# Design review: a minibinder against an AsnC/Lrp ligand binding domain

The starting design was a 65-residue minibinder that laid one strand and one helix against its target, a transcription regulator AsnC/Lrp ligand binding domain-containing protein from Bdellovibrionota.

Target sequence: MQNEWIAQVHVKWTKDAPVWENWAWLQDWKEVKWAGSSMGEWDMILWVDVQSPKDLESFVHDKLWAKKWVSETKSTWTKEVWSQQASA

Starting binder: SPDRFDINAVLIGRRKSDLDGEPVEPRFSAIPSGVTSRQAVDMIQEAFDPYEPDYLEIRLRALEN

Predicted complex (target, then binder):
């Protein structure tokens, strides 16, 4: 069955984050549907399509926290109620 | 990657044993400071397994040793 839940992961990075670098490496994370830079408390927002909270935490630990510039994450398990199907 | 984390979690949901009931926000015991990544994954799985979530938020913060 299609998973109708998607996780939103907020990321705070250290001062060593490569903010000027090409972010194309994100395409290697098949779970990531969308990524954006944000201002305020969090530096990055990811939308992650995983099947369960356990899979979300595995992604966060195994891939996201593998980046040495990550200092804090906040994961929210959400249900999509509508989307516009932004550009692809 | 960091070896140890502080973790905080919020769940609102129904118990899987009572899906017709009202959603609850279970209170979790004080989460130990400085859990490993494996401990964090196991704690989340164990704590949330009895519930069908309507809302779930998990916050991880790296500890400096």

The binder's third strand paired with a target strand, its Leu56, Ile58, Leu60 and Ala62 forming backbone hydrogen bonds with target Trp77, Ser75, Thr73 and Ser71, respectively. Binder Arg59 made salt bridges to target Glu41 and Glu72. Alongside, Ser37, Val41 and Gln45 in the binder's first helix met His61, Glu57 and Lys54 on a helical stretch of the target, while binder Phe5 rested on target Trp65.

All structures and outcomes here were predicted by a structural model, and none was verified by measurement.

## 1. Isoleucine 58 to serine and leucine 60 to threonine

The first round changed isoleucine 58 to serine and leucine 60 to threonine, and the predicted verdict was an impaired binder. These third-strand residues had rested against target Glu57 and Trp65, respectively, and the variant could not be placed reliably. Small polar side chains probably gave the paired strands less support, though the two effects were not separated.

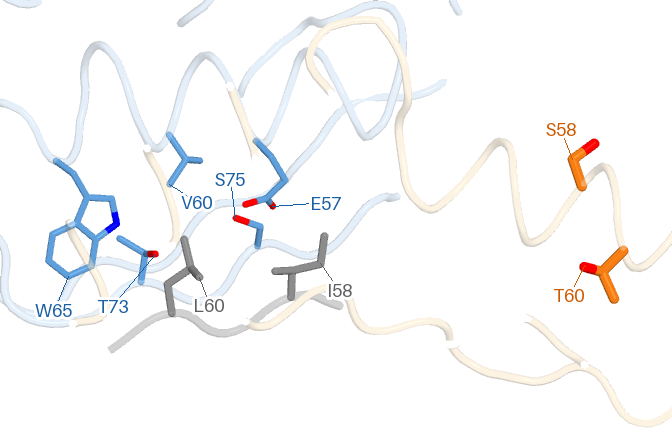
Isoleucine 58 to serine and leucine 60 to threonine, overlaid on the earlier pose, with old side chains gray, new ones orange and target residues, including Glu57 and Trp65, blue. Dashes in these pictures mark polar contacts in a single prediction; the description keeps to bonds found in a majority of the models.

## 2. Arginine 59 to lysine

With arginine 59 changed to lysine, the modelled interface became neither stronger nor weaker. On the third strand, lysine kept the salt bridge to target Glu72 and the contact with target Lys74, but lost the bridge to target Glu41. A positive charge near Glu72 seemed sufficient. The starting design remained the running best.

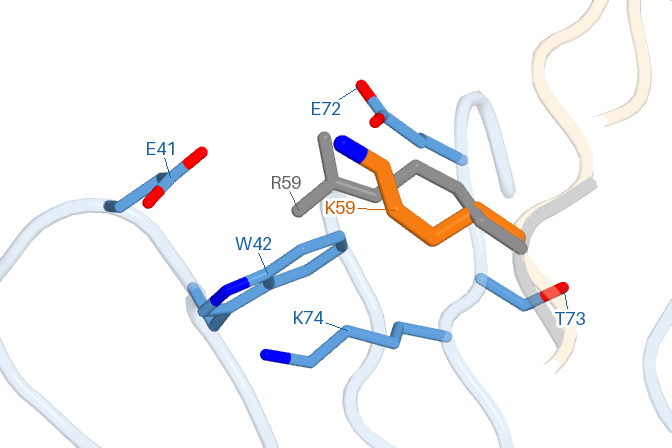
Arginine 59 to lysine, with target Glu41, Glu72 and Lys74.

## 3. Isoleucine 58 to glutamate

When isoleucine 58 was changed to glutamate, binding was expected to be poorer. Isoleucine had leaned on target Glu57 while its backbone paired with target Ser75, and no dependable arrangement emerged for the variant. A carboxylate here would plausibly be costly to bury, especially near another acid.

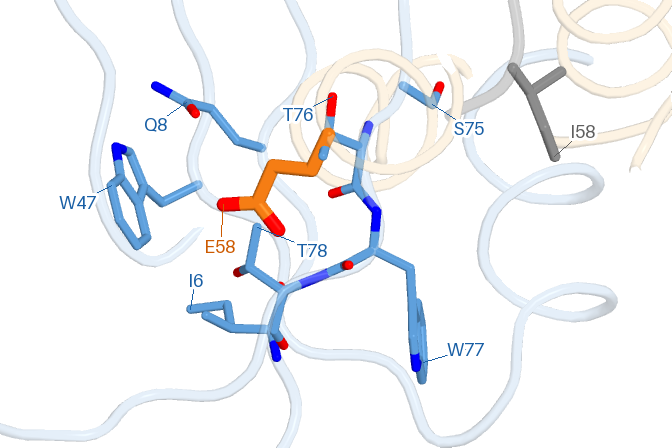
Isoleucine 58 to glutamate, overlaid on the earlier pose, with target Trp47, Ser75, Thr76 and Trp77.

## 4. Arginine 38 to leucine

Evaluating arginine 38 to leucine gave a prediction of far better binding. Arginine, in the first helix, had found no lasting partner, whereas leucine settled against target His61. Binder Ile58 also gained a further hydrogen bond to target Ser75, and binder Arg59 no longer sat close to the like charge of target Lys74. A compact nonpolar side chain probably suited the histidine ring better than a flexible, charged one. This variant became the running best.

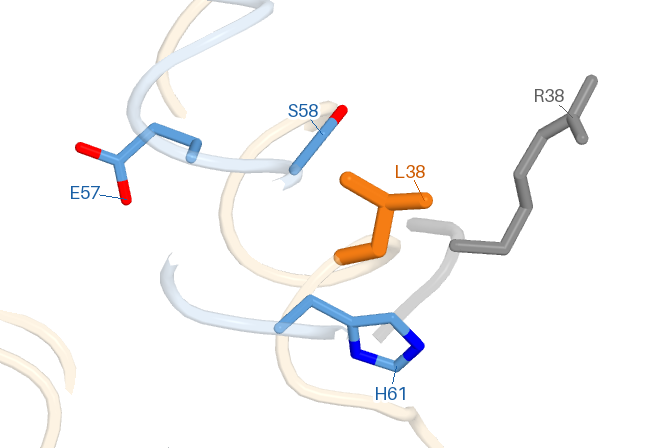
Arginine 38 to leucine, with target Glu57, Ser58 and His61.

## 5. Serine 37 to alanine and valine 41 to leucine

For serine 37 to alanine with valine 41 to leucine, the computed verdict was an equivalent binder. Binder Ala37 still touched target Trp65 but lacked serine's hydrogen bond to target His61, while binder Leu41 reached that histidine as well as target Glu57. Binder Pro2 lost contact with Trp65, and the extra bond to target Ser75 disappeared. Gains and losses may have cancelled, and neither edit was kept.

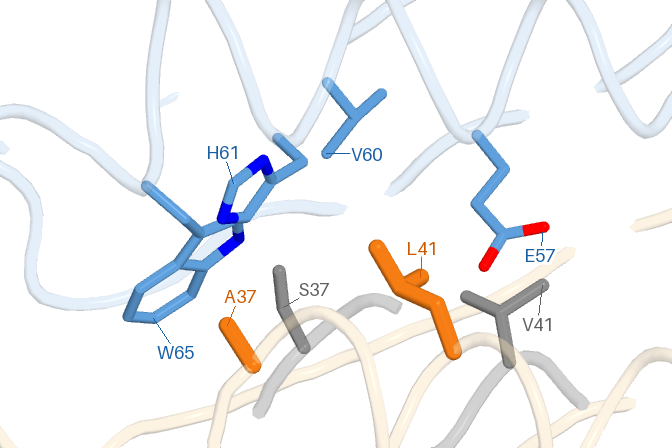
Serine 37 to alanine and valine 41 to leucine, with target Glu57, His61 and Trp65.

## 6. Valine 41 to serine

Under valine 41 to serine, the predicted interface became far weaker. Valine had pressed against target Glu57, but serine only grazed target His61. Binder Leu38 also came off that histidine and the extra bond to target Ser75 was lost, although binder Gln45 gained contact with target Lys54. A hydroxyl seemed poorly suited to the packing between the helices.

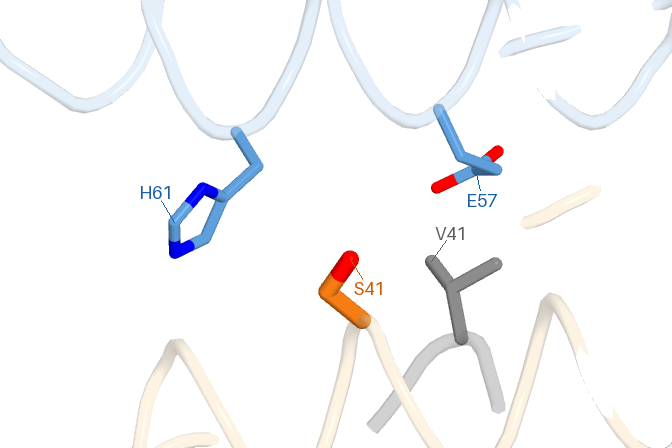
Valine 41 to serine, with target Glu57 and His61.

## 7. Isoleucine 58 to asparagine

Once isoleucine 58 was changed to asparagine, binding was expected to be far poorer. Isoleucine had combined packing against target Glu57 with hydrogen bonds to target Ser75, and the variant's position was uncertain. Asparagine is similar in size and offers the same backbone groups, so nonpolar character or strand-favoring branching probably mattered, consistent with the serine and glutamate variants.

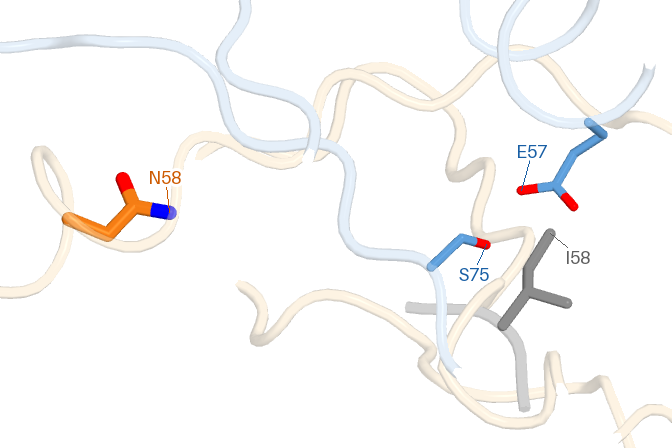
Isoleucine 58 to asparagine, overlaid on the earlier pose, with target Glu57 and Ser75.

## 8. Serine 37 to tyrosine

Modelling serine 37 to tyrosine suggested essentially unchanged binding. Serine had bonded to target His61 and touched Trp65. Tyrosine instead hydrogen-bonded to target Glu57 and lay against it, Val60 and His61, while binder Phe5 lost its contact with Trp65. The ring apparently traded one set of interactions for another, and serine stayed.

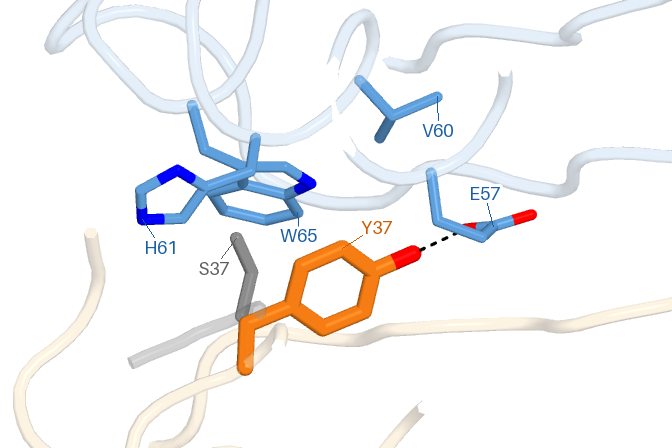
Serine 37 to tyrosine, with target Glu57, Val60, His61 and Trp65.

## 9. Valine 41 to alanine and proline 50 to alanine

This round paired valine 41 to alanine with proline 50 to alanine, and the predicted verdict was a greatly impaired binder. Binder Ala41 still met target Glu57, and loop position 50 had no persistent target contact before or after. Binder Ser37 and Leu38 lost their interactions with target His61, and binder Tyr55 left target Thr76, while binder Ile44 and Phe48 reached target Glu57 and Pro53. The helix may have shifted, through a smaller side chain, a looser loop or both.

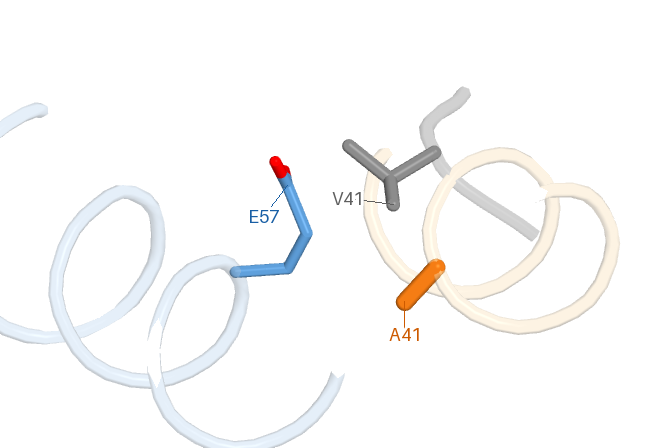
Valine 41 to alanine, with target Glu57.

## 10. Aspartate 54 to glutamate

With aspartate 54 changed to glutamate, the computed interface was about as strong as before. Both residues made the same backbone hydrogen bond from the third strand to target Lys79. That bond does not involve the side chain, which probably explained why a longer acid made little difference. The edit was not carried forward.

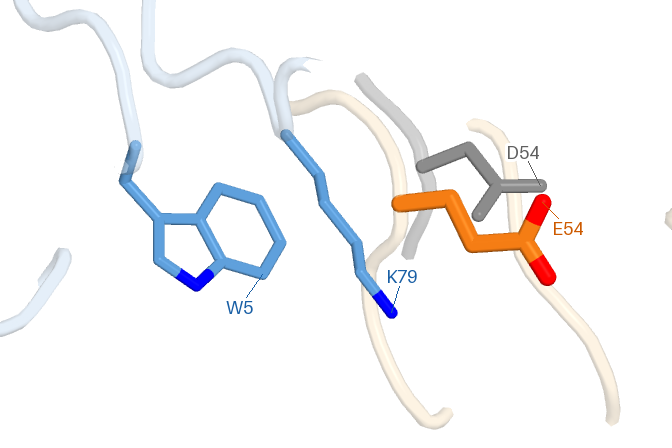
Aspartate 54 to glutamate, with target Trp5 and Lys79.

## 11. Tyrosine 55 to histidine

When tyrosine 55 was changed to histidine, binding was predicted to be comparable. Tyrosine had lain against target Thr76, whereas histidine hydrogen-bonded to target Thr78. Threonines offer both methyl and hydroxyl groups, so this patch of strand could plausibly accommodate either ring. The running best kept tyrosine.

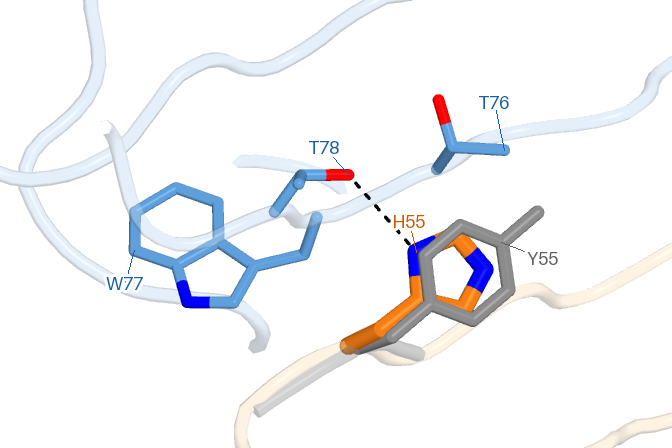
Tyrosine 55 to histidine, with target Thr76, Trp77 and Thr78.

## 12. Leucine 38 to alanine and leucine 60 to phenylalanine

Modelling leucine 38 to alanine together with leucine 60 to phenylalanine suggested much poorer binding. Alanine gave up the contact with target His61, while phenylalanine preserved the packing against target Trp65 and the backbone bond to target Thr73. The extra bond to target Ser75 vanished, and binder Arg59 again approached the charge of target Lys74. This reversal of round 4's contacts pointed toward position 38, although the pair did not isolate it.

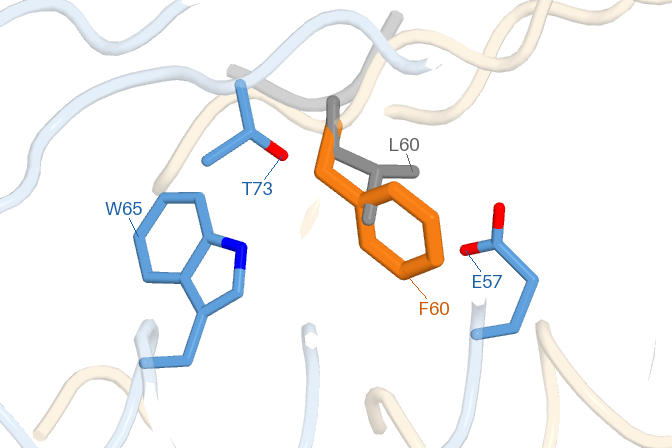
Leucine 60 to phenylalanine, with target Glu57, Trp65 and Thr73.

## 13. Glutamate 57 to tryptophan

After the binder's glutamate 57 was changed to tryptophan, the predicted interface became much weaker. This third-strand glutamate had rested on target Lys74, and the variant yielded no trustworthy placement. The bulk of the ring or the loss of an acid beside lysine might have been responsible, but there were no reliable new contacts to decide the matter.

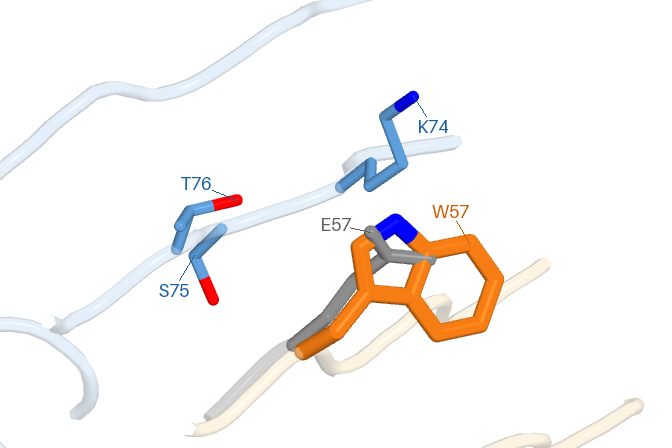
Binder glutamate 57 to tryptophan, with target Lys74, Ser75 and Thr76.

## 14. Leucine 38 to glutamate

With leucine 38 changed to glutamate, binding was expected to be far poorer. Glutamate only brushed target His61, where leucine had sat snugly, and binder Ile58 lost its extra bond to target Ser75. Taken with the arginine and alanine variants, this suggested that position 38 needed a sizeable nonpolar side chain more than a charge of either sign.

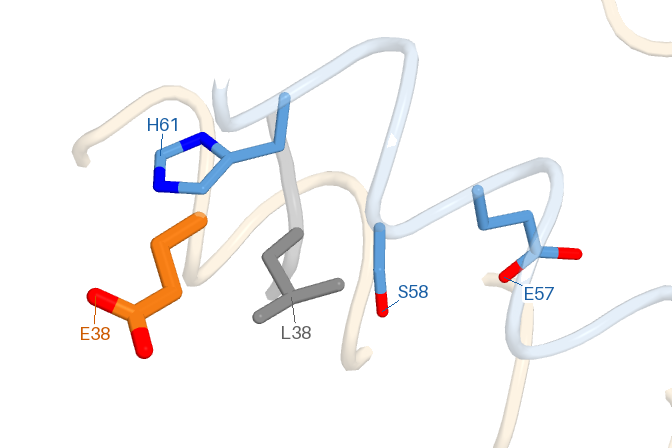
Leucine 38 to glutamate, with target Glu57, Ser58 and His61.

## 15. Glutamine 45 to phenylalanine

Evaluating glutamine 45 to phenylalanine gave a prediction of better binding. From the first helix, glutamine had only skimmed target Pro53 and Lys54, while phenylalanine lay against both and against target Glu57. The ring probably benefited from the nonpolar surface formed by the proline and the carbon stems of the two charged residues. This variant, which also carried Leu38, became the running best.

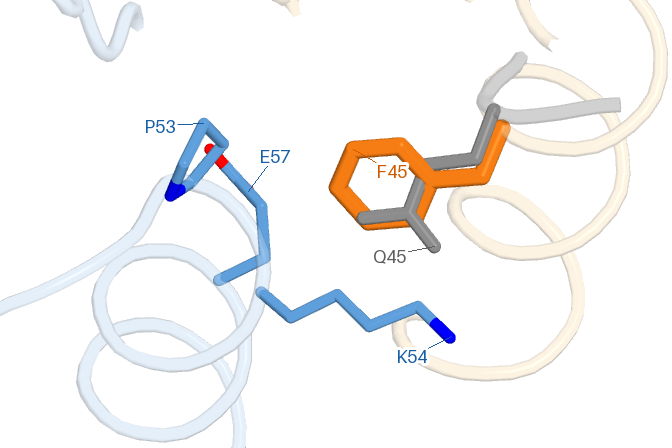
Glutamine 45 to phenylalanine, with target Pro53, Lys54 and Glu57.

## 16. Valine 41 to alanine and leucine 60 to phenylalanine

For valine 41 to alanine with leucine 60 to phenylalanine, the computed verdict was an improved binder. Both positions kept their target partners, Glu57 for Ala41 and Trp65 and Thr73 for Phe60. Around them, binder Leu38 extended its contacts to target Lys54 and Glu57, and binder Thr36 reached target His61, although binder Ser37 lost its hydrogen bond there.

Each edit had appeared earlier in a pair that fared far worse. Here, a smaller helix residue and a larger strand residue may have complemented each other, with Phe45 already in place, but neither could be credited alone. Both were kept.

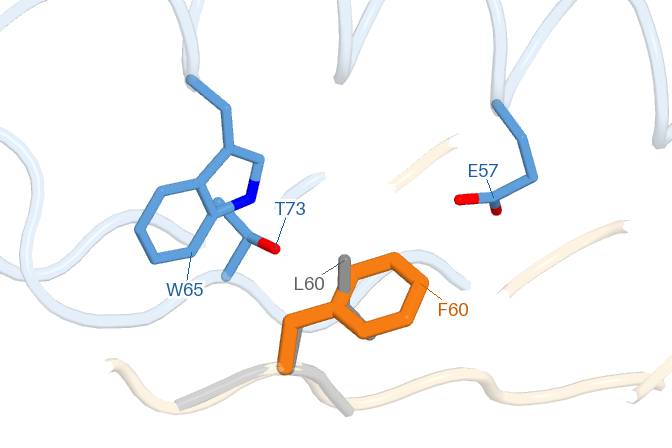
Leucine 60 to phenylalanine, with target Glu57, Trp65 and Thr73.

## The best design and what the target wanted

The round 16 variant was the best overall and was predicted to bind far better than the start. It carried arginine 38 to leucine, valine 41 to alanine, glutamine 45 to phenylalanine and leucine 60 to phenylalanine, and its interface was modelled with confidence.

Final binder: SPDRFDINAVLIGRRKSDLDGEPVEPRFSAIPSGVTSLQAADMIFEAFDPYEPDYLEIRFRALEN

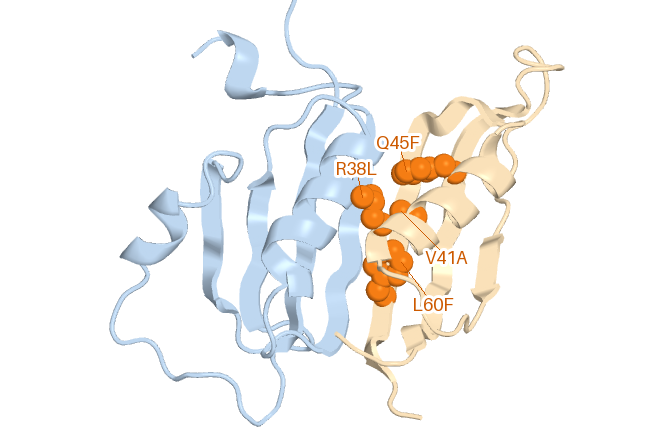
The final complex, with the target pale blue, the binder pale orange and side chains that differ from the start as orange spheres.

The predictions favored a binder strand paired along the target from Ser71 to Lys79. On that binder strand, they favored isoleucine at 58, a large nonpolar residue at 60 against target Trp65, and glutamate over tryptophan at 57. Either arginine or lysine served at 59 opposite target Glu72, and binder positions 54 and 55 tolerated the modest changes tried.

On the binder's helix, the predictions favored nonpolar packing even where the target looked polar: leucine at 38 against target His61, and phenylalanine at 45 across target Pro53, Lys54 and Glu57. Binder position 37 was permissive, while 41 suited a nonpolar residue whose best size appeared to depend on the rest of the design. The changes to avoid in the binder were polar or charged residues at 58, charged and probably very small ones at 38, serine at 41 and tryptophan at 57.